Designing a minibinder for [ribosomal protein bS18]-alanine N-acetyltransferase

Target sequence: MLQIAPLDWQPEIVVVEQQAHALAWSERLLQSCFGSGYKNWGAWVDQHLAAFLIVQEVLDEWTVMNIATAVRFQRQGVATQLIQHLQKQASQQQAIIWLEVRASNEAAIQLYLKCGFVERGKRARYYRNADDTREDAIVMSWQA

Starting binder sequence: MSRRARRRFRRLARRAAAFVLGTDDFDDVEDEIFEAVVDRMAGLSDENLYLVIVREFVYWAARQ

Co-folded model of the target and the binder:
Amino acid sequence: MLQIAPLDWQPEIVVVEQQAHALAWSERLLQSCFGSGYKNWGAWVDQHLAAFLIVQEVLDEWTVMNIATAVRFQRQGVATQLIQHLQKQASQQQAIIWLEVRASNEAAIQLYLKCGFVERGKRARYYRNADDTREDAIVMSWQA
Amino acid sequence: MSRRARRRFRRLARRAAAFVLGTDDFDDVEDEIFEAVVDRMAGLSDENLYLVIVREFVYWAARQ
């Protein structure tokens, strides 16, 4: 049974991040997102942290800073359920959700499109790749 | 004109860089972060502007 609830800092966040992303955030960077202005969510399966969602709230603009799913729980709809949970919260508060995603990350882009996000623009050569090339970020938003 | 805006930005950015990067030295990224936030500065309190600047530093750090 998947449980979604507010997420406080815990070391397992680093483990999930490293499993989800080839260019994982550092522990310091992850920790910097647990404090004022952030509302973070976790998804648990049988007391294991399956995924997390880091969100910064500034006025009516909610920014998805990071989302990560642990390897053993990937491709089981966990990320979709976290995003849908956030959309329900944003509807209740009339907030707009913003995010940026690598242009090459087709799985994430399709997930966001299916959840009703709309492409709003691009940031050219925004993300660094492991081979020192750069790729565009796709800017997307959602509003109820 | 922009001197007041740049001073306000630098005060908040020094705090944000120390918080996110572990150093208040942000000279290499200053113009990029300033340009990302300058059009929004007048409409935001210092508290909310600080949060926006923190977000930009997190994004920059994540891209390194």

All structures and binding outcomes here are computational predictions, and none has been measured.

1. The first mutant carries R55L. In the binder's third helix, R55 lies against Q56, T63 and M65 on the target's strands and hydrogen-bonds to T63. With this substitution, the complex is predicted to form far less readily. The mutant has no reliable bound position, so its contacts cannot be read. Leucine is shorter and lacks a polar tip, and the arginine's reach or hydrogen bonding may be what anchors the helix. The starting design stays.

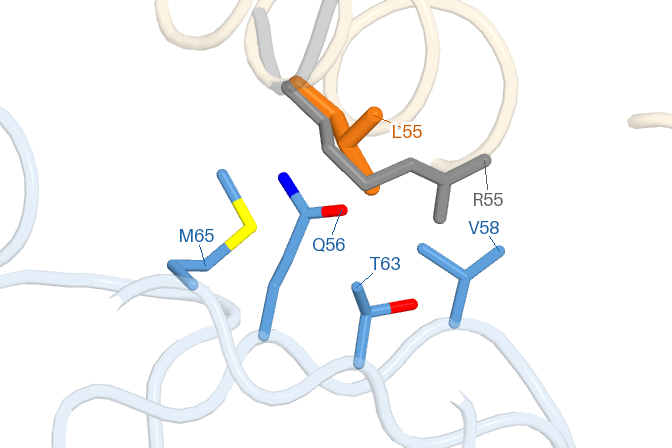
R55L near target Q56, V58, T63 and M65, with the old side chain gray, the new one orange and target residues blue. Only one of the repeated predictions is pictured each time, with dashes for its possible hydrogen bonds; the text counts only contacts that most of the models share.

2. R63V changes the end of the third helix, where R63 rests on target Y126, hydrogen-bonds to its backbone and sits near the like-charged target R134. Predicted binding is impaired, and R63 is kept. The valine touches target Y126 and Y127 and bonds to R128 through its backbone, but the bond to Y126 is gone. That loss may matter, as may the poor fit of a beta-branched residue in a helix.

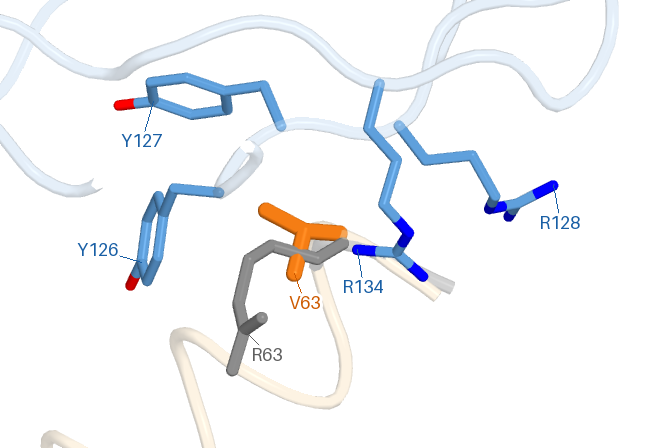
R63V with target Y126, Y127, R128 and R134.

3. This mutant combines V54Q and Y59W in the third helix. V54 only grazes target Y38 and Q56, while Y59 lies on target M65 and E100. The pair is predicted to favor complex formation, and it becomes the best design so far. Q54 hydrogen-bonds to target Y38, and W59 keeps the tyrosine's contacts while adding target T63 and Y126. Binder R55 moves its hydrogen bond from target T63 to Q56, and binder V20 gains a backbone bond to target R28. The new polar contact and the broader ring could each help, and their effects cannot be separated.

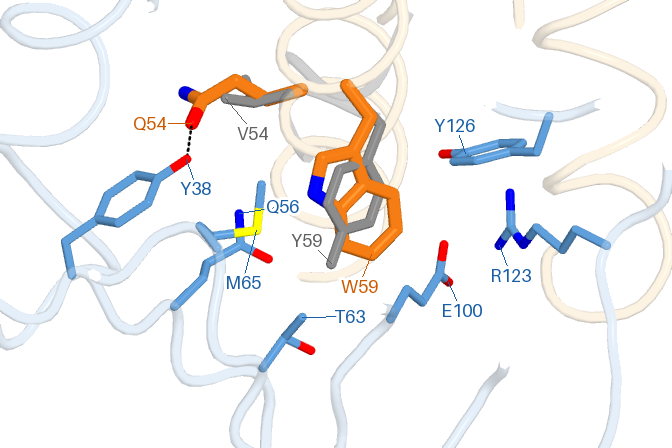
V54Q and Y59W among target Y38, Q56, T63, M65, E100, R123 and Y126.

4. G22A and L44V alter two binder loops, where G22 brushes target R28 and L44 brushes target L59. The mutant is predicted to bind neither more strongly nor more weakly than the best design so far, and is set aside. A22 settles against R28, while V44 makes no lasting contact. Binder Q54 adds hydrogen bonds to target S32 and Q56, and binder V20 loses its bond to R28. Both loop positions probably lie too near the rim to contribute much.

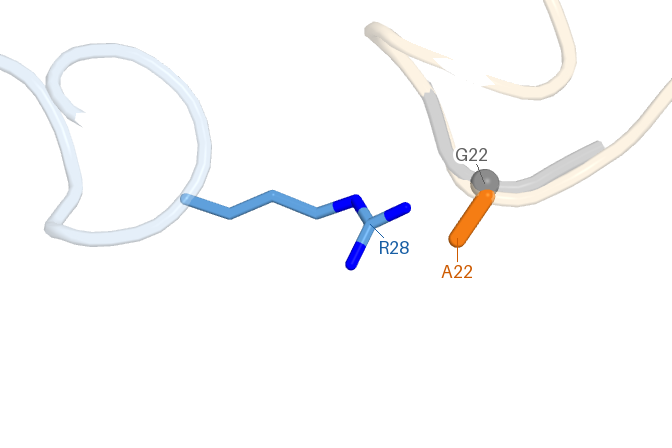
G22A beside target R28.

5. R55N and V58K change the middle of the third helix. R55 hydrogen-bonds to target Q56 and lies across T63 and M65, while binder V58 sits among the target's hydrophobic W25, L29, C33 and M65. The pair is predicted to be highly detrimental and is dropped. N55 loses the hydrogen bond and no longer reaches T63. K58 bonds to target S32 and Y38, but keeps only L29 of the hydrophobic group. Shortening the arginine and putting a charge into a nonpolar patch are both plausible causes.

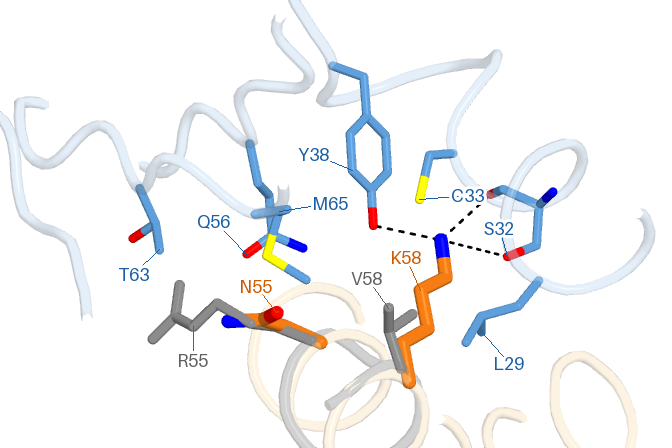
R55N and V58K among target L29, S32, C33, Y38, Q56, T63 and M65.

6. Next is R63L. In the best design so far, R63 hydrogen-bonds to target Y126, lies against Y126 and Y127, and makes a backbone bond to R128. The mutant matches that design in predicted binding and is not adopted. Leucine retains everything but the bonds to Y126, so these seem dispensable here. Its contacts resemble those of valine in mutant 2. The different outcome may reflect leucine's greater preference for helices, or the Q54 and W59 now present in the binder.

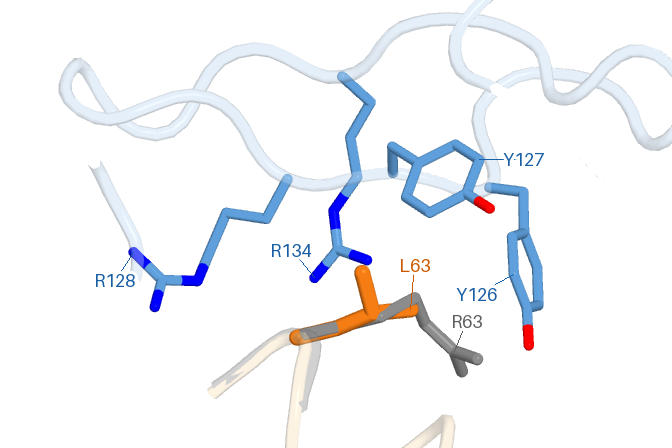
R63L with target Y126, Y127, R128 and R134.

7. V58I is paired with Q64D. Binder V58 occupies the patch of target W25, L29, C33 and M65, and Q64, the binder's last residue, hardly meets target R128. The complex is expected to form about as readily as before, and neither substitution is kept. I58 holds W25 and M65 but loses L29 and C33. D64 forms a salt bridge with target R134, while binder R63 loses a hydrogen bond to Y126. A gain may offset a loss, or both substitutions may matter little.

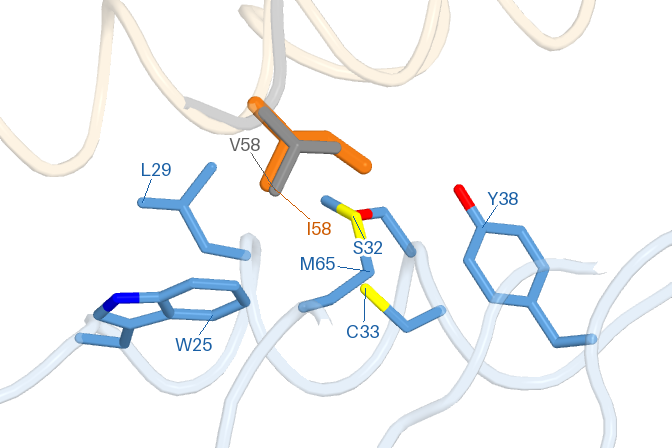
V58I among target W25, L29, S32, C33, Y38 and M65.

8. L21F enlarges a residue of the first helix that has only slight contact with target R28. Predicted binding is preserved, and L21 stays. The phenylalanine is just as marginal to R28, so its extra surface probably finds nothing to cover. Binder Q54 picks up contacts with target S32, Y38 and Q56, as in mutant 4, again without a benefit.

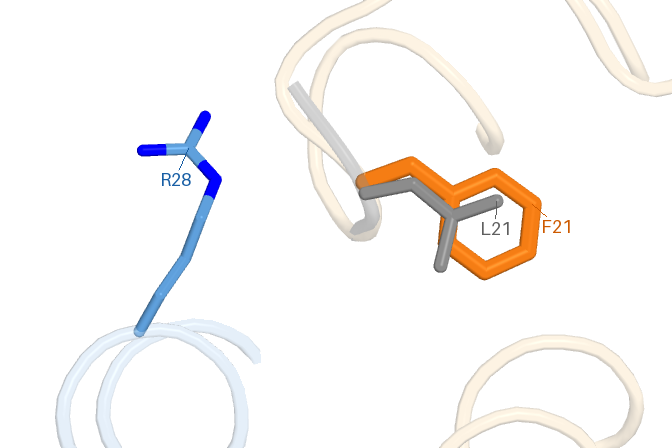
L21F beside target R28.

9. R63S places a small polar residue where arginine contacts target Y126, Y127 and R128. It is predicted to leave complex formation unaffected and is not carried forward. Serine still touches Y126, and its backbone bonds to the backbone of R128. Since leucine and serine both serve in this background, the position appears to need neither charge nor length. A backbone bond is available to very different residues.

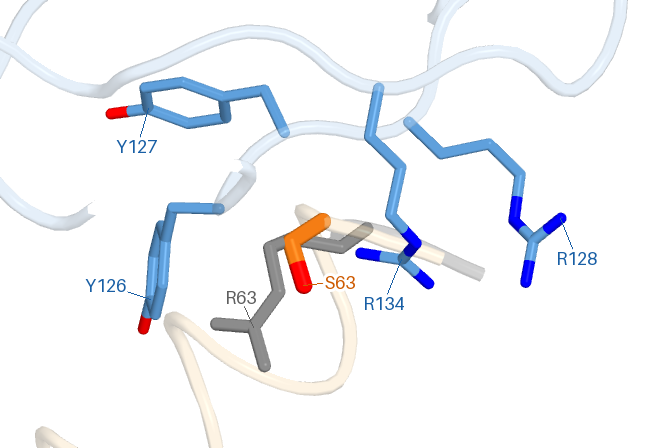
R63S with target Y126, Y127, R128 and R134.

10. L21Q puts a polar side chain in place of the leucine that skims target R28. This mutant is predicted to be neither a stronger nor a weaker binder than the best design so far, which stands. Glutamine also scarcely reaches R28, and binder Q54 gains the same contacts as in mutant 8. Aliphatic, aromatic and polar residues fare alike, suggesting that position 21 lies outside the working interface.

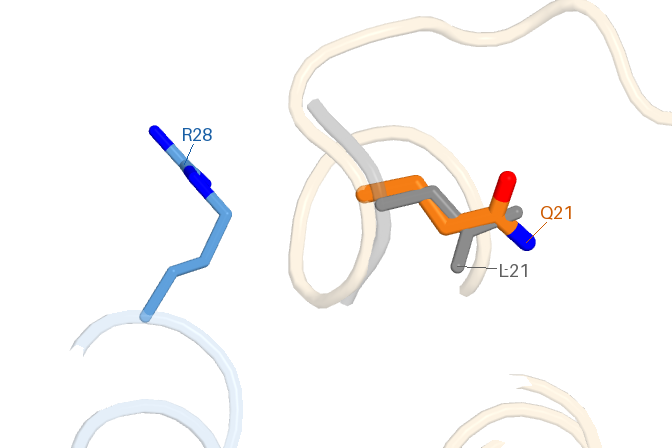
L21Q beside target R28.

11. R55I replaces the arginine that hydrogen-bonds to target Q56 and spans Q56, T63 and M65. The substitution is predicted to be severely detrimental, so R55 remains. Isoleucine touches Q56 and M65, but misses T63 and has no side-chain hydrogen bond to offer. Binder Q54 now bonds to Q56, without rescuing the mutant. Together with the leucine and asparagine mutants, this suggests that the site needs both length and a polar tip.

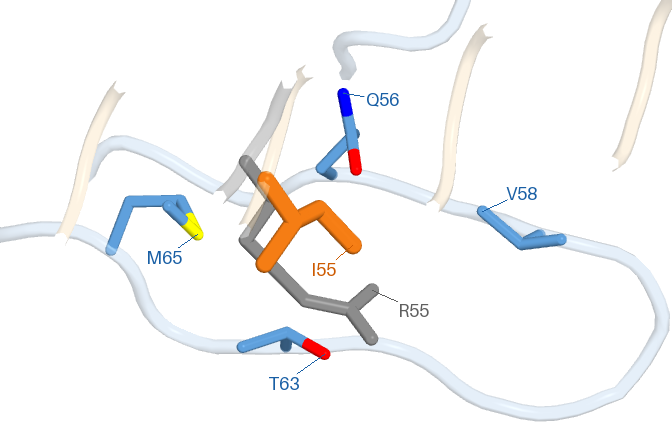
R55I near target Q56, V58, T63 and M65.

12. F19R changes a first-helix residue whose ring rests on target S32. In predicted binding the mutant outperforms the best design so far, and it takes that place. R19 still lies against S32 and adds hydrogen bonds to the backbones of target S32 and S36. Binder V20 trades its bond to target R28 for contact with S32, and binder Q54 gains contacts with S32 and Y38. Where a target helix ends in a loop, exposed carbonyls can accept hydrogen bonds, which probably suits arginine better than a nonpolar ring.

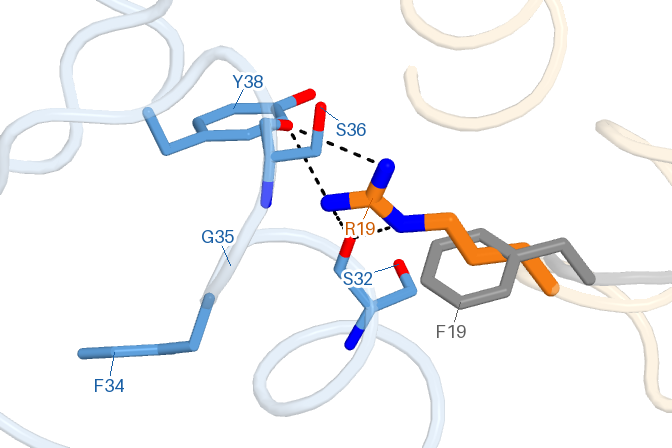
F19R beside target S32, F34, G35, S36 and Y38.

13. V20R alters the neighboring binder residue, a valine that now sits against target S32. With this substitution, the complex is expected to form much less readily, and V20 is retained. R20 leaves S32 and only brushes target R28, while binder R19 also stops resting on S32. A long, positive side chain may fit badly in the valine's space, and R28 may repel it. Arginine's value evidently depends on having suitable partners within reach.

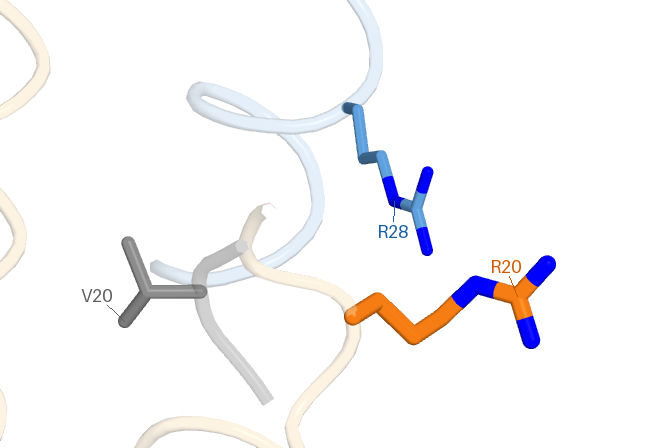
V20R near target R28, with the previous binder overlaid on the new pose.

14. L51S and A61L both lie in the third helix. L51 covers target G37 and V58 and makes a backbone bond to Q56, while binder A61 touches target L29. Binding is predicted to be preserved, and the pair is set aside. S51 keeps only the backbone bond, L61 still touches L29, and binder R63 loses its bond to target R128. Either the side chain at 51 contributes little, or the larger residue at 61 compensates.

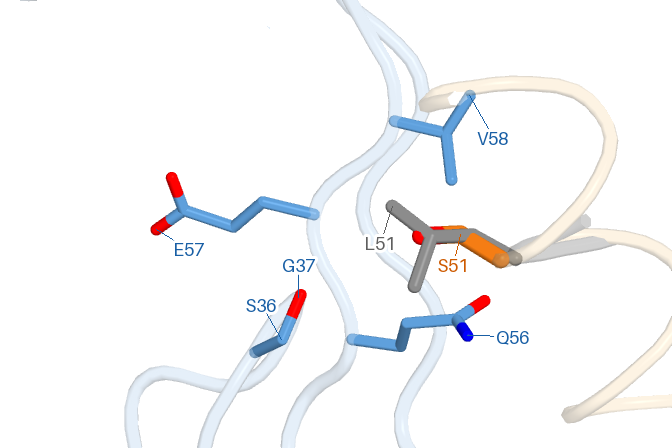
L51S beside target S36, G37, Q56, E57 and V58.

15. N48I and L51I change the start of the third helix. N48 contacts target V58 and L59, and L51 contacts target G37, V58 and Q56. The pair is predicted to disfavor complex formation and is dropped. Both isoleucines lose target V58, although I51 keeps G37 and Q56. The salt bridge from binder R40 to target E61 also goes, as does the contact of binder W59 with target E100. These distant losses suggest that the branched residues shift the helix, but neither can be blamed alone.

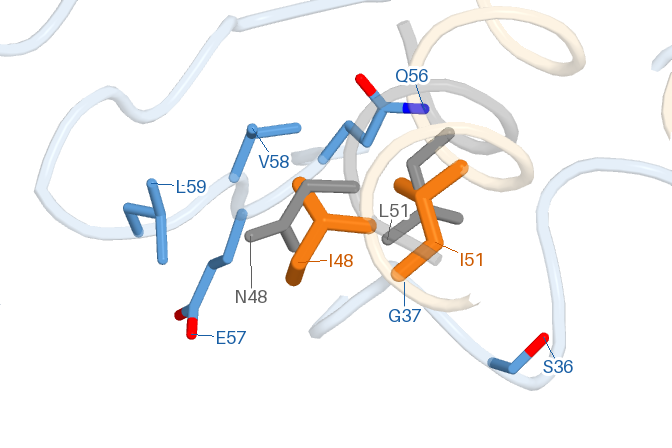
N48I and L51I beside target S36, G37, Q56, E57, V58 and L59.

16. L51A is combined with A62N. L51 lies on target G37 and V58, and A62, late in the third helix, lies on target W25. The mutant is computed to bind about as strongly as the best design so far, which is retained. A51 keeps only its backbone bond to target Q56. N62 stays on W25 and adds a hydrogen bond to it, while binder R63 loses its bond to target R128. A small residue again seems acceptable at 51, although N62 could be masking a cost.

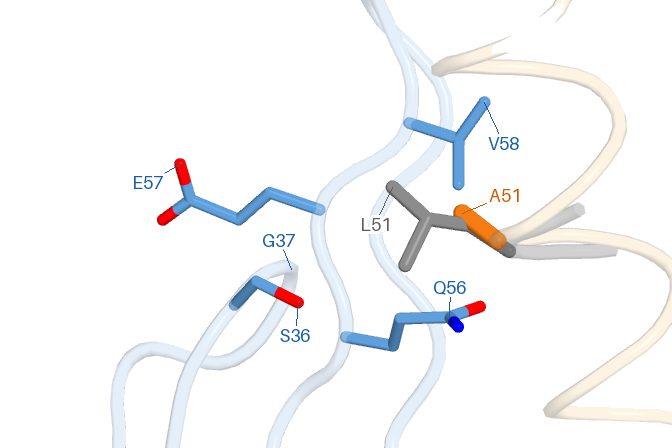
L51A beside target S36, G37, Q56, E57 and V58.

17. A61L is now tried alone, enlarging the alanine that touches target L29. The predicted effect is inconsequential, and A61 stays. Leucine meets L29 without finding another partner, and binder R63 again loses its bond to target R128. Because A61L brings no gain by itself, it probably hid no large penalty from L51S in mutant 14.

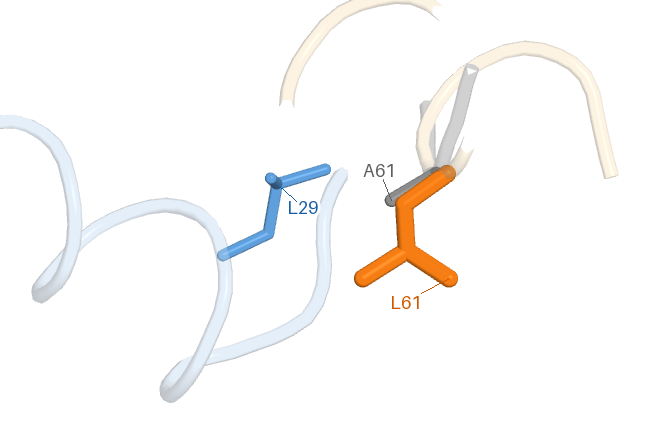
A61L beside target L29.

18. R55L is tested again, now alongside R19, Q54 and W59. Here binder R55 lies on target Q56, T63 and M65, hydrogen-bonds to Q56 and T63, and forms a salt bridge with E61. The mutant underperforms the best design so far in predicted binding, so R55 is kept. Leucine touches the same three residues but loses every polar link, and binder R19 and Q54 lose hydrogen bonds too. Nonpolar contact alone thus seems insufficient. The penalty is smaller than in mutant 1, perhaps because the added contacts help hold the binder in place.

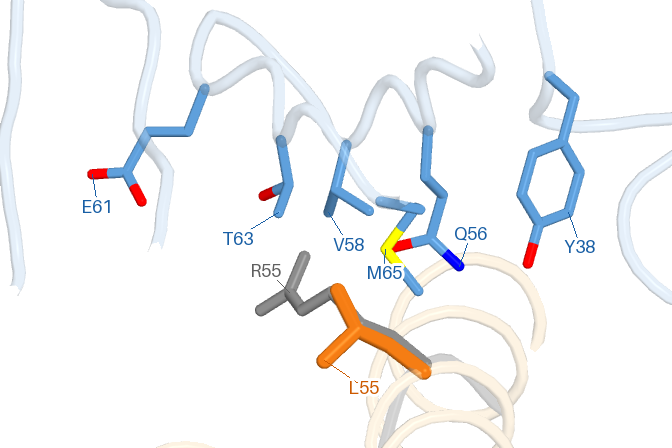
R55L among target Y38, Q56, V58, E61, T63 and M65.

The best design overall is mutant 12, carrying F19R, V54Q and Y59W. It is predicted to bind far better than the starting design, and its interface is modelled with confidence.

Final binder sequence: MSRRARRRFRRLARRAAARVLGTDDFDDVEDEIFEAVVDRMAGLSDENLYLVIQREFVWWAARQ

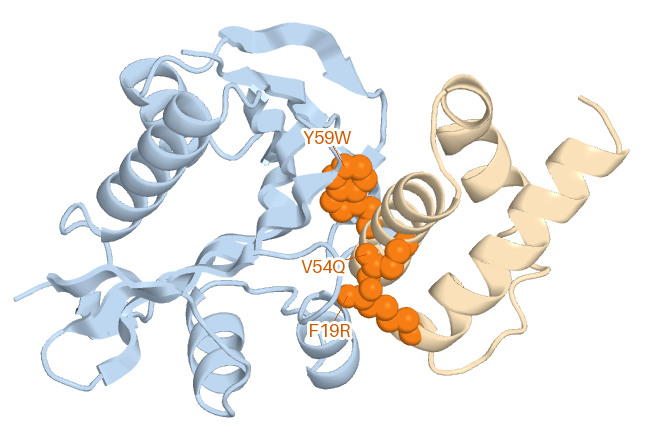
The final complex, with the target pale blue, the binder pale orange and side chains that differ from the start as orange spheres.

The predictions favor a binder whose third helix carries most of the interface, anchored by an arginine at 55 that reaches target Q56, E61, T63 and M65. They favor a compact hydrophobic residue at binder 58, facing target W25, L29, C33 and M65. Glutamine at 54, bonding to target Y38, and tryptophan at 59, covering target T63, M65 and E100, are favored as a pair. In the first helix, position 19 does best with arginine donating hydrogen bonds to the target backbone at S32 and S36, next to a small valine at 20.

Binder positions 21 and 61 accept the replacements tried, 51 appears to accept small residues, and 63 accepts leucine or serine once Q54 and W59 are present. Extra contacts at the rim bring no clear predicted gain. The predictions argue against shorter, uncharged residues at 55, arginine at 20, and valine at 63 in the starting background. They also disfavor two combinations: asparagine at 55 with lysine at 58, and isoleucines at both 48 and 51.